# Reading a nanobody interface on a Vibrio DUF1330 protein

Target, a DUF1330 domain-containing protein from Vibrio: MYLFCRQSVQDYQVWQDFFRVSTVVYEEAGLILKNVWKGESNNVFIIFKVENVKVAKAFIKSPATEKHREKAGVLTNEMHFMEEI

Starting binder, a nanobody (VHH): QVQLVESGGGLVQAGDSLRLSCAASGLTLSDNAMGWFRQAPGREREFVASILNDRITNYGTDSVKGRFAISRDNAKNTMYLQMNSLKPEDTAVYYCAALDLSGPEGWKFYWGQGTQVTVSS

Predicted structure:
């Protein structure tokens, strides 16, 4: 099980600071960073491996996590849970 | 009031080691995420390492991962960065950072003021 995220961000450097420190928190919540890409027009693309879907869904939907994305300057956030076919 | 104070920077020769310290007040490190960043003149700030509890660590690049080690001493409320085999390209201001996970209004990010590391050839 994987989680794909596409985010548009206001400031890439601010986003990267928040994101990089936060990866250890994501790992504790069962979201293991696999890849991150800087795209065009301040888009970032992220793939996590998901170790526990129920825990991961609760974590990403929590009010604290939503506020963290706002403080990191995330303007739009698109997320898809995915299986390899 | 949260304060993060870096120390241990200085001028060293290529191949030397240094240990940076980040002492925290107003925030308990054992409950939160911590990290190190660096910024060289004319360059963007670069992620070096982060830690949550004693088991979860991440590093910015393979070059750093092989030479640098992040750790903390919860009794002293202090985070460390052990830097080995230093190279001139490691010359930068090093900043500690903390992500306070306990706030009712979401996570708060704090910066230290930085400590200069200069590696001469």
């Amino acid at each position: 099980m994987y989680l794909f995220c596409r985010q548009s961000v206001q400031d890439y450097q601010v986003w990267q600071d928040f994101f990089r420190v936060s990866t250890v928190v994501y790992e504790e919540a069962g979201l293991i960073l696999k890849n991150v890409w800087k795209g065009e027009s301040n888009n970032v693309f992220i793939i996590f491996k998901v170790e526990n879907v129920k825990v991961a869904k609760a974590f990403i939907k929590s009010p604290a996590t939503e506020k963290h994305r706002e403080k990191a300057g995330v303007l739009t956030n698109e997320m898809h849970f995915m299986e390899e076919i | 009031q949260v304060q993060l104070v870096e120390s241990g920077g200085g001028l060293v020769q290529a191949g030397d080691s240094l240990r940076l310290s980040c002492a925290a007040s107003g925030l308990t490190l054992s409950d939160n995420a911590m990290g190190w960043f660096r910024q060289a003149p004319g360059r963007e700030r670069e992620f070096v390492a982060s830690i949550l509890n004693d088991r979860i660590t991440n590093y910015g690049t393979d070059s750093v991962k092989g030479r640098f080690a992040i750790s903390r001493d919860n009794a002293k409320n202090t985070m460390y960065l052990q830097m080995n085999s230093l190279k001139p390209e490691d010359t930068a201001v090093y900043y500690c950072a903390a992500l306070d996970l306990s706030g009712p209004e979401g996570w708060k990010f704090y910066w230290g003021q930085g400590t200069q590391v200069t590696v001469s050839s």

The site is helical, spanning target residues 13 to 28 and 63 to 71. The binder's CDR2 loop lies against target Val24, Val25, Glu27 and Glu28, its CDR3 reaches from target Phe18 to Lys71, and its framework Arg45 forms a salt bridge with target Asp17. Numbering is sequential along each chain, without antibody conventions.

All structures here are predicted, and the binding outcomes are computed from them rather than measured. Each variant mutates the baseline, the best binder so far.

## Variant 1

Which is predicted to bind more strongly: the baseline, or a variant with arginine in place of Ile56 (CDR2) and aspartate in place of Glu105 (CDR3)?

Result: The baseline, by far. Ile56 packs against target Val24, Glu27 and Glu28, and Glu105's backbone hydrogen-bonds to target Lys71. Arginine might seem to suit the glutamates, but the variant has no reliable pose to examine.

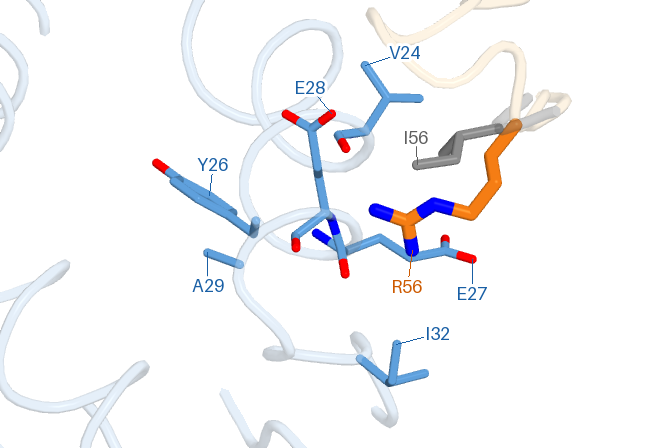
Arginine in place of Ile56, overlaid on the baseline pose near target Val24, Glu27 and Glu28, with the old side chain gray, the new orange and target residues blue. Here and below, any dashes link polar atoms that lie close in one sampled model; the text follows the consensus of the predictions, so the two can differ.

## Variant 2

With tyrosine in place of Ala33 (CDR1) and aspartate in place of Thr57 (CDR2), is the predicted binder stronger or weaker?

Result: Much weaker, with no dependable pose. Both original residues graze target Val24, and Ala33 also brushes target Val21 and Val25. These valines may leave little room for a ring and offer nothing to a charge.

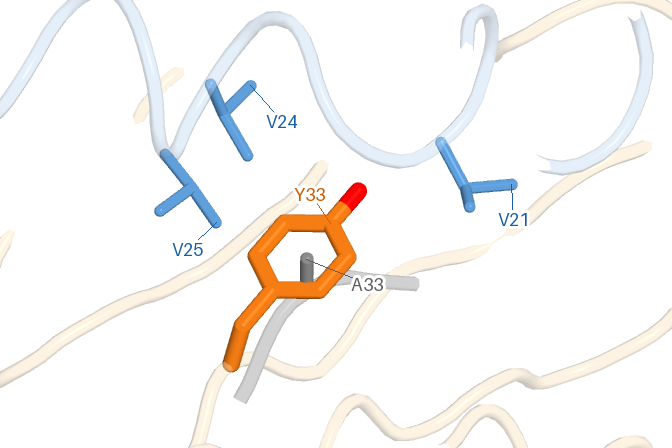
Tyrosine in place of Ala33, beside target Val21, Val24 and Val25.

## Variant 3

Does predicted binding weaken with arginine in place of Ser50 and leucine in place of Ile56 (both CDR2), plus valine in place of Leu101 (CDR3)?

Result: Yes, greatly, and the pose is uncertain. In the baseline, Ser50 skims target Arg20, Ile56 meets target Val24, and Leu101 rests on target Val25. Arginine could crowd or repel Arg20, though either hydrophobic swap may contribute.

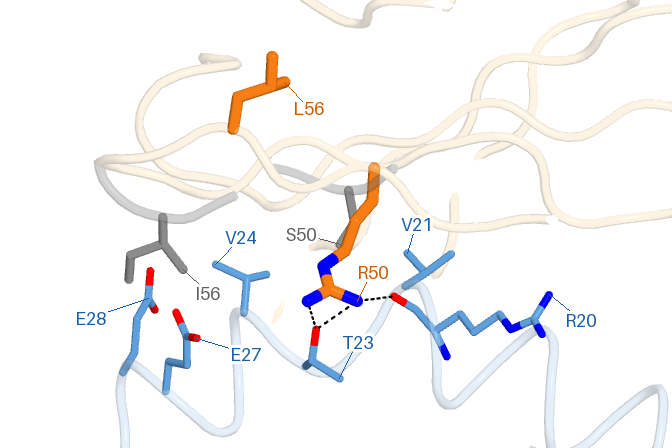
Arginine and leucine in place of Ser50 and Ile56, near target Arg20, Val24 and Glu27.

## Variant 4

How does glutamate in place of Asn58 (CDR2), with glutamine in place of Trp107 (CDR3), rank against the baseline?

Result: The variant appears stronger in the prediction and becomes the baseline. Trp107 packs against target Val25, Tyr26, Phe59 and His68; Gln107 instead lies along target Lys67, His68 and Lys71, hydrogen-bonding to His68. Glu58 loses a hydrogen bond to target Thr23 and nears the like charge of target Glu27. That makes glutamine's polar fit the likelier benefit, though neither mutation is isolated.

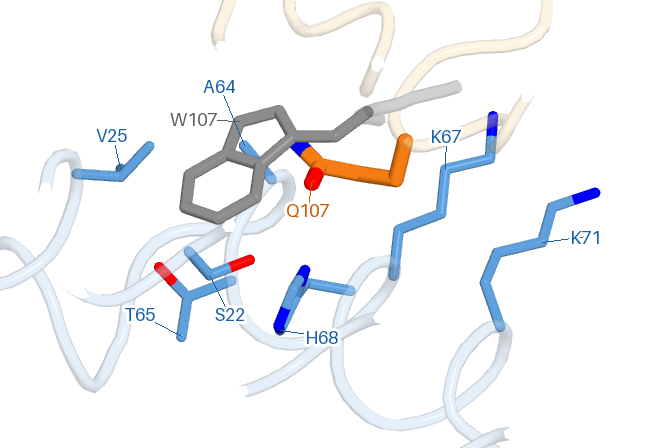
Glutamine in place of Trp107, near target Lys67, His68 and Lys71.

## Variant 5

Is a stronger or weaker binder expected with leucine in place of both Met34 (CDR1) and Phe109 (CDR3)?

Result: A stronger one is predicted, and both mutations carry forward. Leu109 keeps the ring's contacts with target Asp17 and Phe18 but gives up target Val21, which binder Leu99 picks up. The smaller side chain may let CDR3 settle better. Position 34 only grazes Val21 either way.

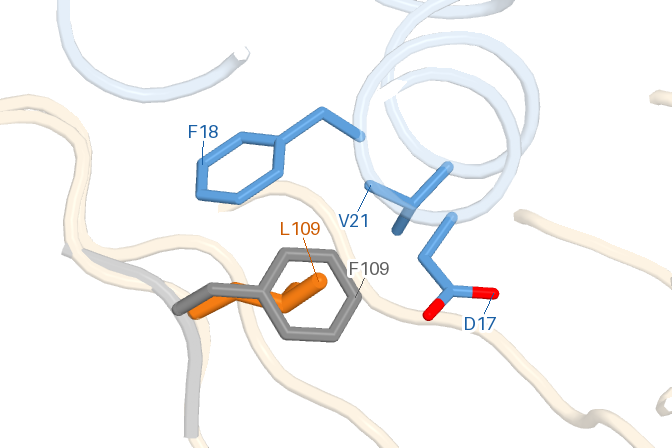
Leucine in place of Phe109, beside target Asp17, Phe18 and Val21.

## Variant 6

Do serine in place of Gly106 and proline in place of Leu109, both in CDR3, weaken predicted binding?

Result: Yes, severely, leaving no credible pose. Gly106 lightly touches target Lys67 and Lys71, while Leu109 covers target Asp17 and Phe18. Both mutations restrict the backbone and could distort the loop.

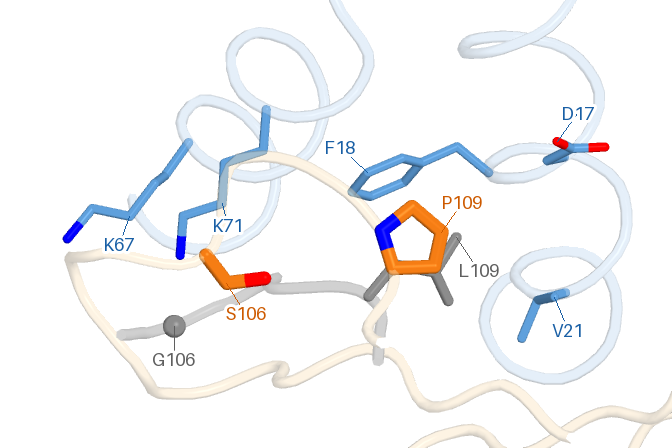
Serine and proline in place of Gly106 and Leu109, with target Asp17, Phe18, Lys67 and Lys71.

## Variant 7

Which binds more strongly in the model: the baseline, or a variant with glutamine in place of Glu58 (CDR2) and aspartate in place of Glu105 (CDR3)?

Result: Neither; they look equivalent, so the baseline stays. Gln58 replaces the like-charge approach to target Glu27 with a hydrogen bond, while position 105 still skims the target lysines. Tidier chemistry brings no net gain. Aspartate's acceptability here casts suspicion on Arg56 in variant 1.

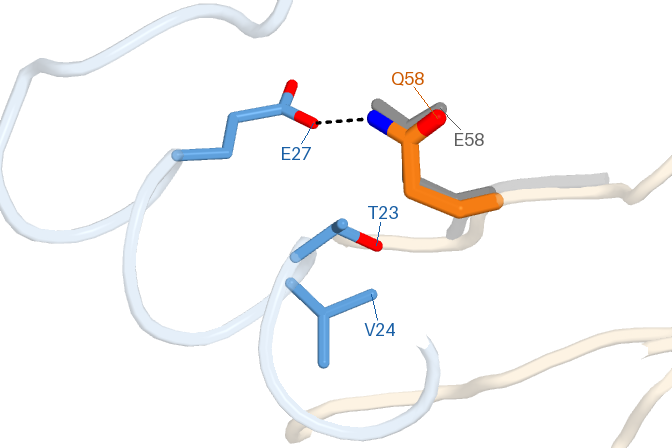
Glutamine in place of Glu58, near target Thr23, Val24 and Glu27.

## Variant 8

Is the modelled binder stronger or weaker with asparagine in place of Ala33 (CDR1), tyrosine in place of Glu105 and arginine in place of Gly106 (both CDR3)?

Result: Far weaker, without a settled pose. Ala33 again gains bulk beside the target valines, and Arg106 adds positive charge where glycine brushes target Lys67 and Lys71. Either could interfere, as could tyrosine.

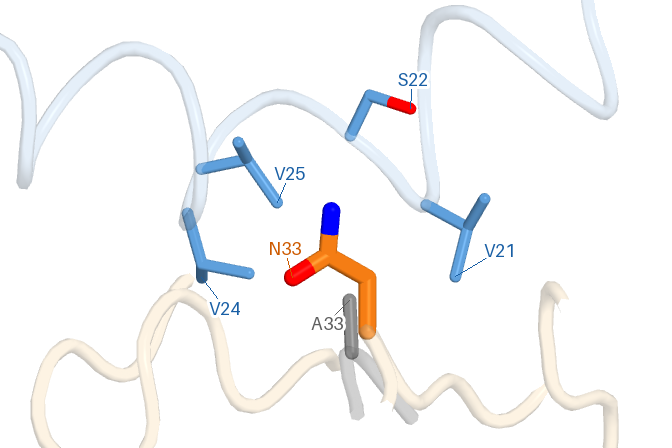
Asparagine in place of Ala33, overlaid on the baseline pose near target Val21, Val24 and Val25.

## Variant 9

Do valine in place of Tyr59 (CDR2) and proline in place of Glu105 (CDR3) make a weaker predicted binder?

Result: Yes, much weaker. Pro105 gains packing against target Lys67, but Val59 loses tyrosine's slight touch on target Arg20. Binder Ser50 also leaves target Val21 and Val24, and binder Ile56 leaves target Glu27, suggesting that CDR2 sits less well.

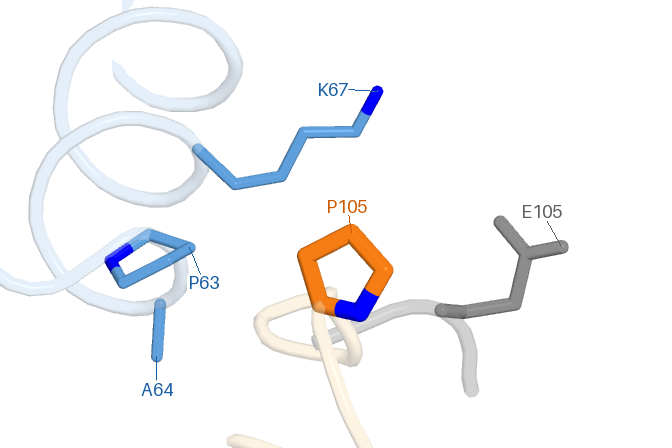
Proline in place of Glu105, with the old binder overlaid on the new pose near target Pro63, Ala64 and Lys67.

## Variant 10

How does predicted binding rank with glycine in place of both Arg55 (CDR2) and Gln107 (CDR3)?

Result: The baseline is predicted to be far stronger, and the variant cannot be placed reliably. Arg55 has no steady target contact, but Gln107 packs against target Lys67 and His68. Glycine removes that side chain and may loosen both loops.

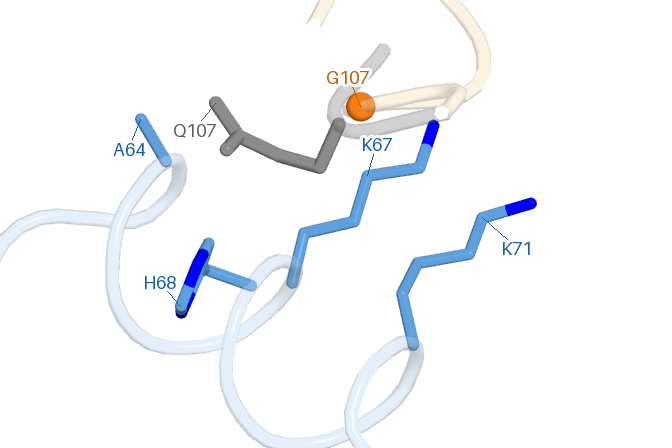
Glycine in place of Gln107, overlaid on the baseline pose near target Lys67 and His68.

## Variant 11

Is predicted binding stronger or weaker with arginine in place of Ser50 and proline in place of both Leu52 (CDR2) and Leu99 (CDR3)?

Result: Much weaker, with no trustworthy pose. Between them, these residues cover target Phe18, Val21, Val24 and Val25. Adding a charge and two rigid prolines probably disrupts this hydrophobic center.

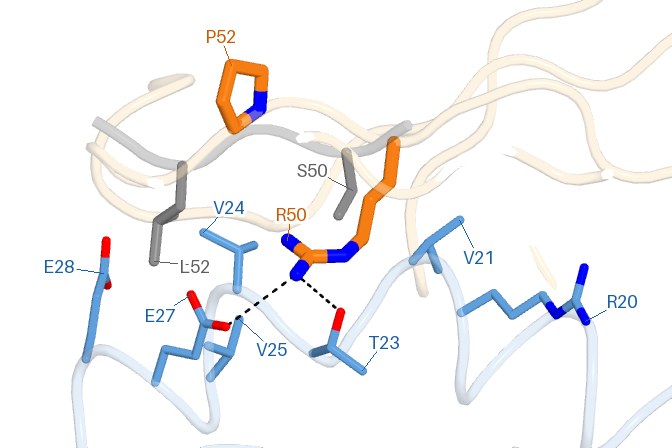
Arginine and proline in place of Ser50 and Leu52, near target Val21, Val24 and Val25.

## Variant 12

Do histidine in place of Ile51 (CDR2) and glutamine in place of Glu105 (CDR3) weaken modelled binding?

Result: Yes, a weaker binder is predicted. Position 51 still grazes target Val24, and position 105 the target lysines. Binder Leu99 loses target Val21, but the contacts do not reveal why.

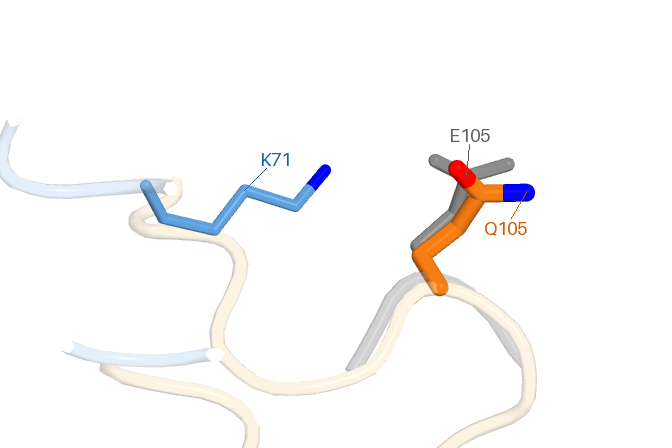
Glutamine in place of Glu105, near target Lys71.

## Variant 13

Which is expected to bind more strongly: the baseline, or a variant with methionine in place of Leu34 (CDR1) and arginine in place of Gly106 (CDR3)?

Result: The baseline. Met34 grazes target Val21 just as leucine does, while Arg106 loses glycine's faint contact with target Lys67 and Lys71. Charge repulsion is plausible, but undoing Leu34 may matter too.

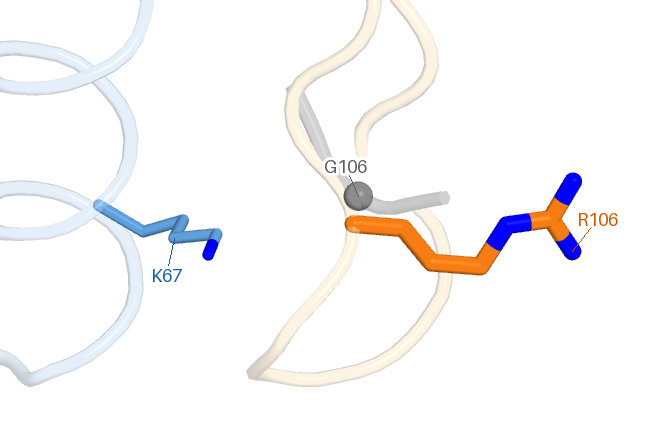
Arginine in place of Gly106, near target Lys67.

## Variant 14

Is the predicted binder stronger or weaker with valine in place of Leu29, threonine in place of Asp31 (both CDR1) and asparagine in place of Lys108 (CDR3)?

Result: Stronger, and all three enter the baseline. Lys108 has no steady contact, whereas Asn108 hydrogen-bonds to target Lys71, a plausible benefit of replacing a like charge. Binder Pro104 and Gln107 gain target Pro63 and Ala64 respectively, although binder Ser50 and Leu99 lose target Val21. The CDR1 positions stay clear of the target but could act indirectly.

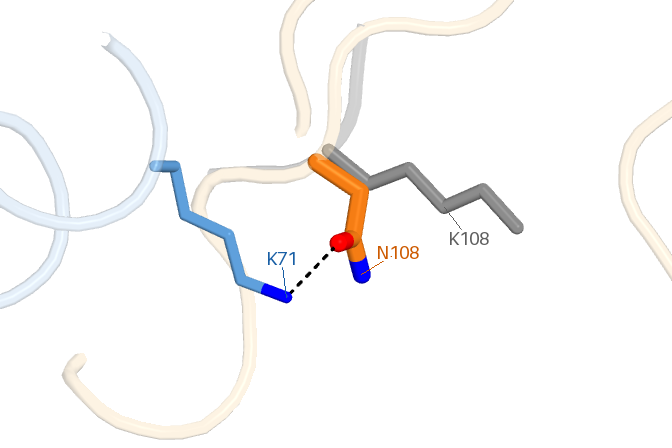
Asparagine in place of Lys108, beside target Lys71.

## Variant 15

Do arginine in place of Leu99 and valine in place of Leu109, both in CDR3, weaken predicted binding?

Result: Yes, by a wide margin. Arg99 hydrogen-bonds to target Ser22 and His68 but abandons target Phe18, and Val109 trades target Asp17 for Val21. Binder Phe37 loses Asp17, and binder Leu52 loses target Val25. The new bonds may not repay burying a charge.

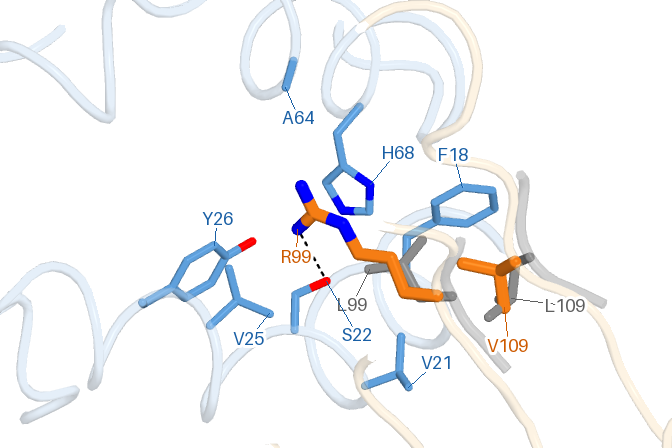
Arginine and valine in place of Leu99 and Leu109, near target Phe18, Ser22 and His68.

## Variant 16

How does the baseline rank against arginine in place of Ser50, tyrosine in place of Leu52 (both CDR2) and tryptophan in place of Gly106 (CDR3)?

Result: The baseline is predicted to bind far more strongly. Arg50 and Tyr52 gain hydrogen bonds to target Thr23 and Glu28 respectively, and Trp106 reaches target Val25, Tyr26 and Phe59. However, position 52 loses Val25, and binder Ile56 loses target Val24, Glu27 and Glu28. The added bulk seems to displace CDR2.

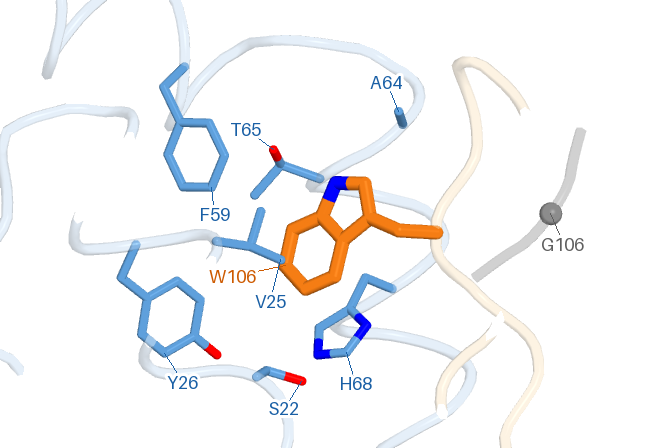
Tryptophan in place of Gly106, with the old binder overlaid on the new pose near target Val25, Tyr26 and Phe59.

## Variant 17

Is a stronger or weaker binder expected with tryptophan in place of Gln107 and phenylalanine in place of Leu109, restoring both CDR3 aromatics?

Result: A weaker one is predicted. Trp107 trades target Ala64 and Lys67 for Val25 and Phe59, and Phe109 regains target Val21. Binder Asn53 and Arg55 reach target Glu28, but Ile56 again loses its packing. As in variant 16, large rings may shift the binder.

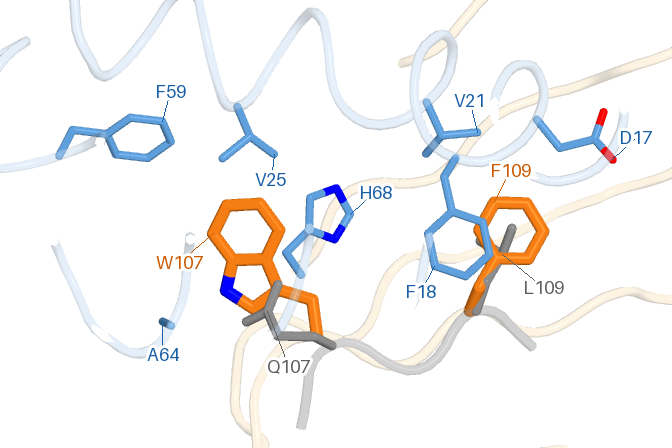
Tryptophan and phenylalanine in place of Gln107 and Leu109, near target Phe18, Val25 and Phe59.

## Variant 18

Does predicted binding weaken with glutamine in place of Leu52, phenylalanine in place of Tyr59 (both CDR2) and histidine in place of Leu109 (CDR3)?

Result: Yes, sharply, and no convincing pose emerges. Tyr59 merely brushes target Arg20, but the leucines cover target Val24, Val25 and Phe18, which probably suit polar replacements poorly.

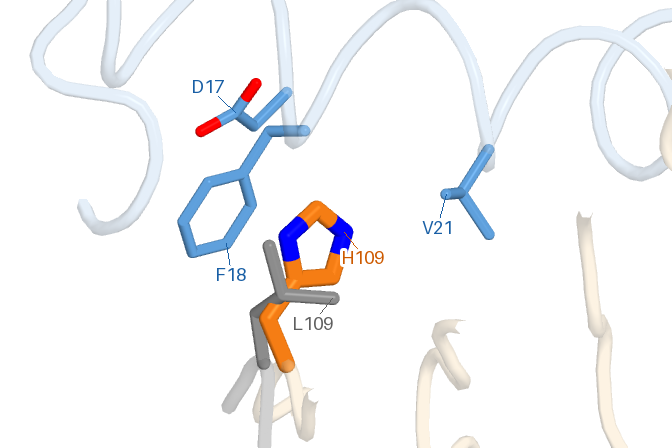
Histidine in place of Leu109, beside target Asp17, Phe18 and Val21.

## What this target wants

Variant 14 is the best design: QVQLVESGGGLVQAGDSLRLSCAASGLTVSTNALGWFRQAPGREREFVASILNDRITEYGTDSVKGRFAISRDNAKNTMYLQMNSLKPEDTAVYYCAALDLSGPEGQNLYWGQGTQVTVSS

It carries Val29, Thr31, Leu34, Glu58, Gln107, Asn108 and Leu109. Its modelled interface is confident, and its predicted binding is far stronger than the starting binder's.

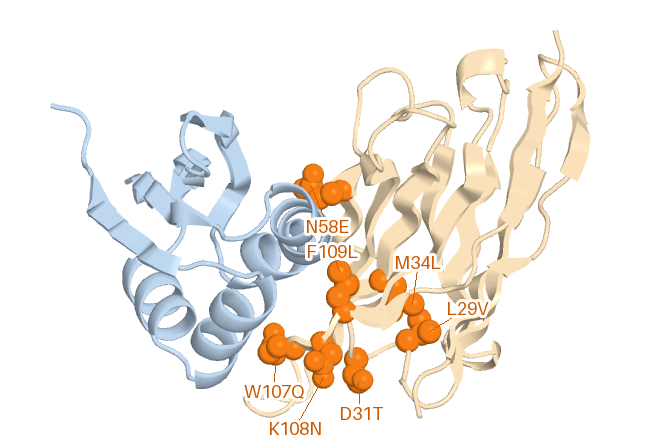
The final complex, with the target pale blue, the binder pale orange and side chains that differ from the start as orange spheres.

The predictions favor medium-sized aliphatic side chains at the center: binder Leu52, Ile56 and Leu101 over target Val24 and Val25, and binder Leu99 and Leu109 against target Phe18. The framework's Phe37, Arg45, Phe47 and Trp111, never mutated, cover the patch around target Asp17 and Arg20.

Along target Lys67, His68 and Lys71, the favored design uses neutral amides, Gln107 and Asn108. Glutamate or glutamine appears acceptable at binder position 58.

The predictions also favor keeping binder positions 33, 50 and 106 small, although the evidence comes from combined mutations. They argue against prolines or charges replacing the central leucines, and against extra bulk that gains contacts while Ile56 loses its own.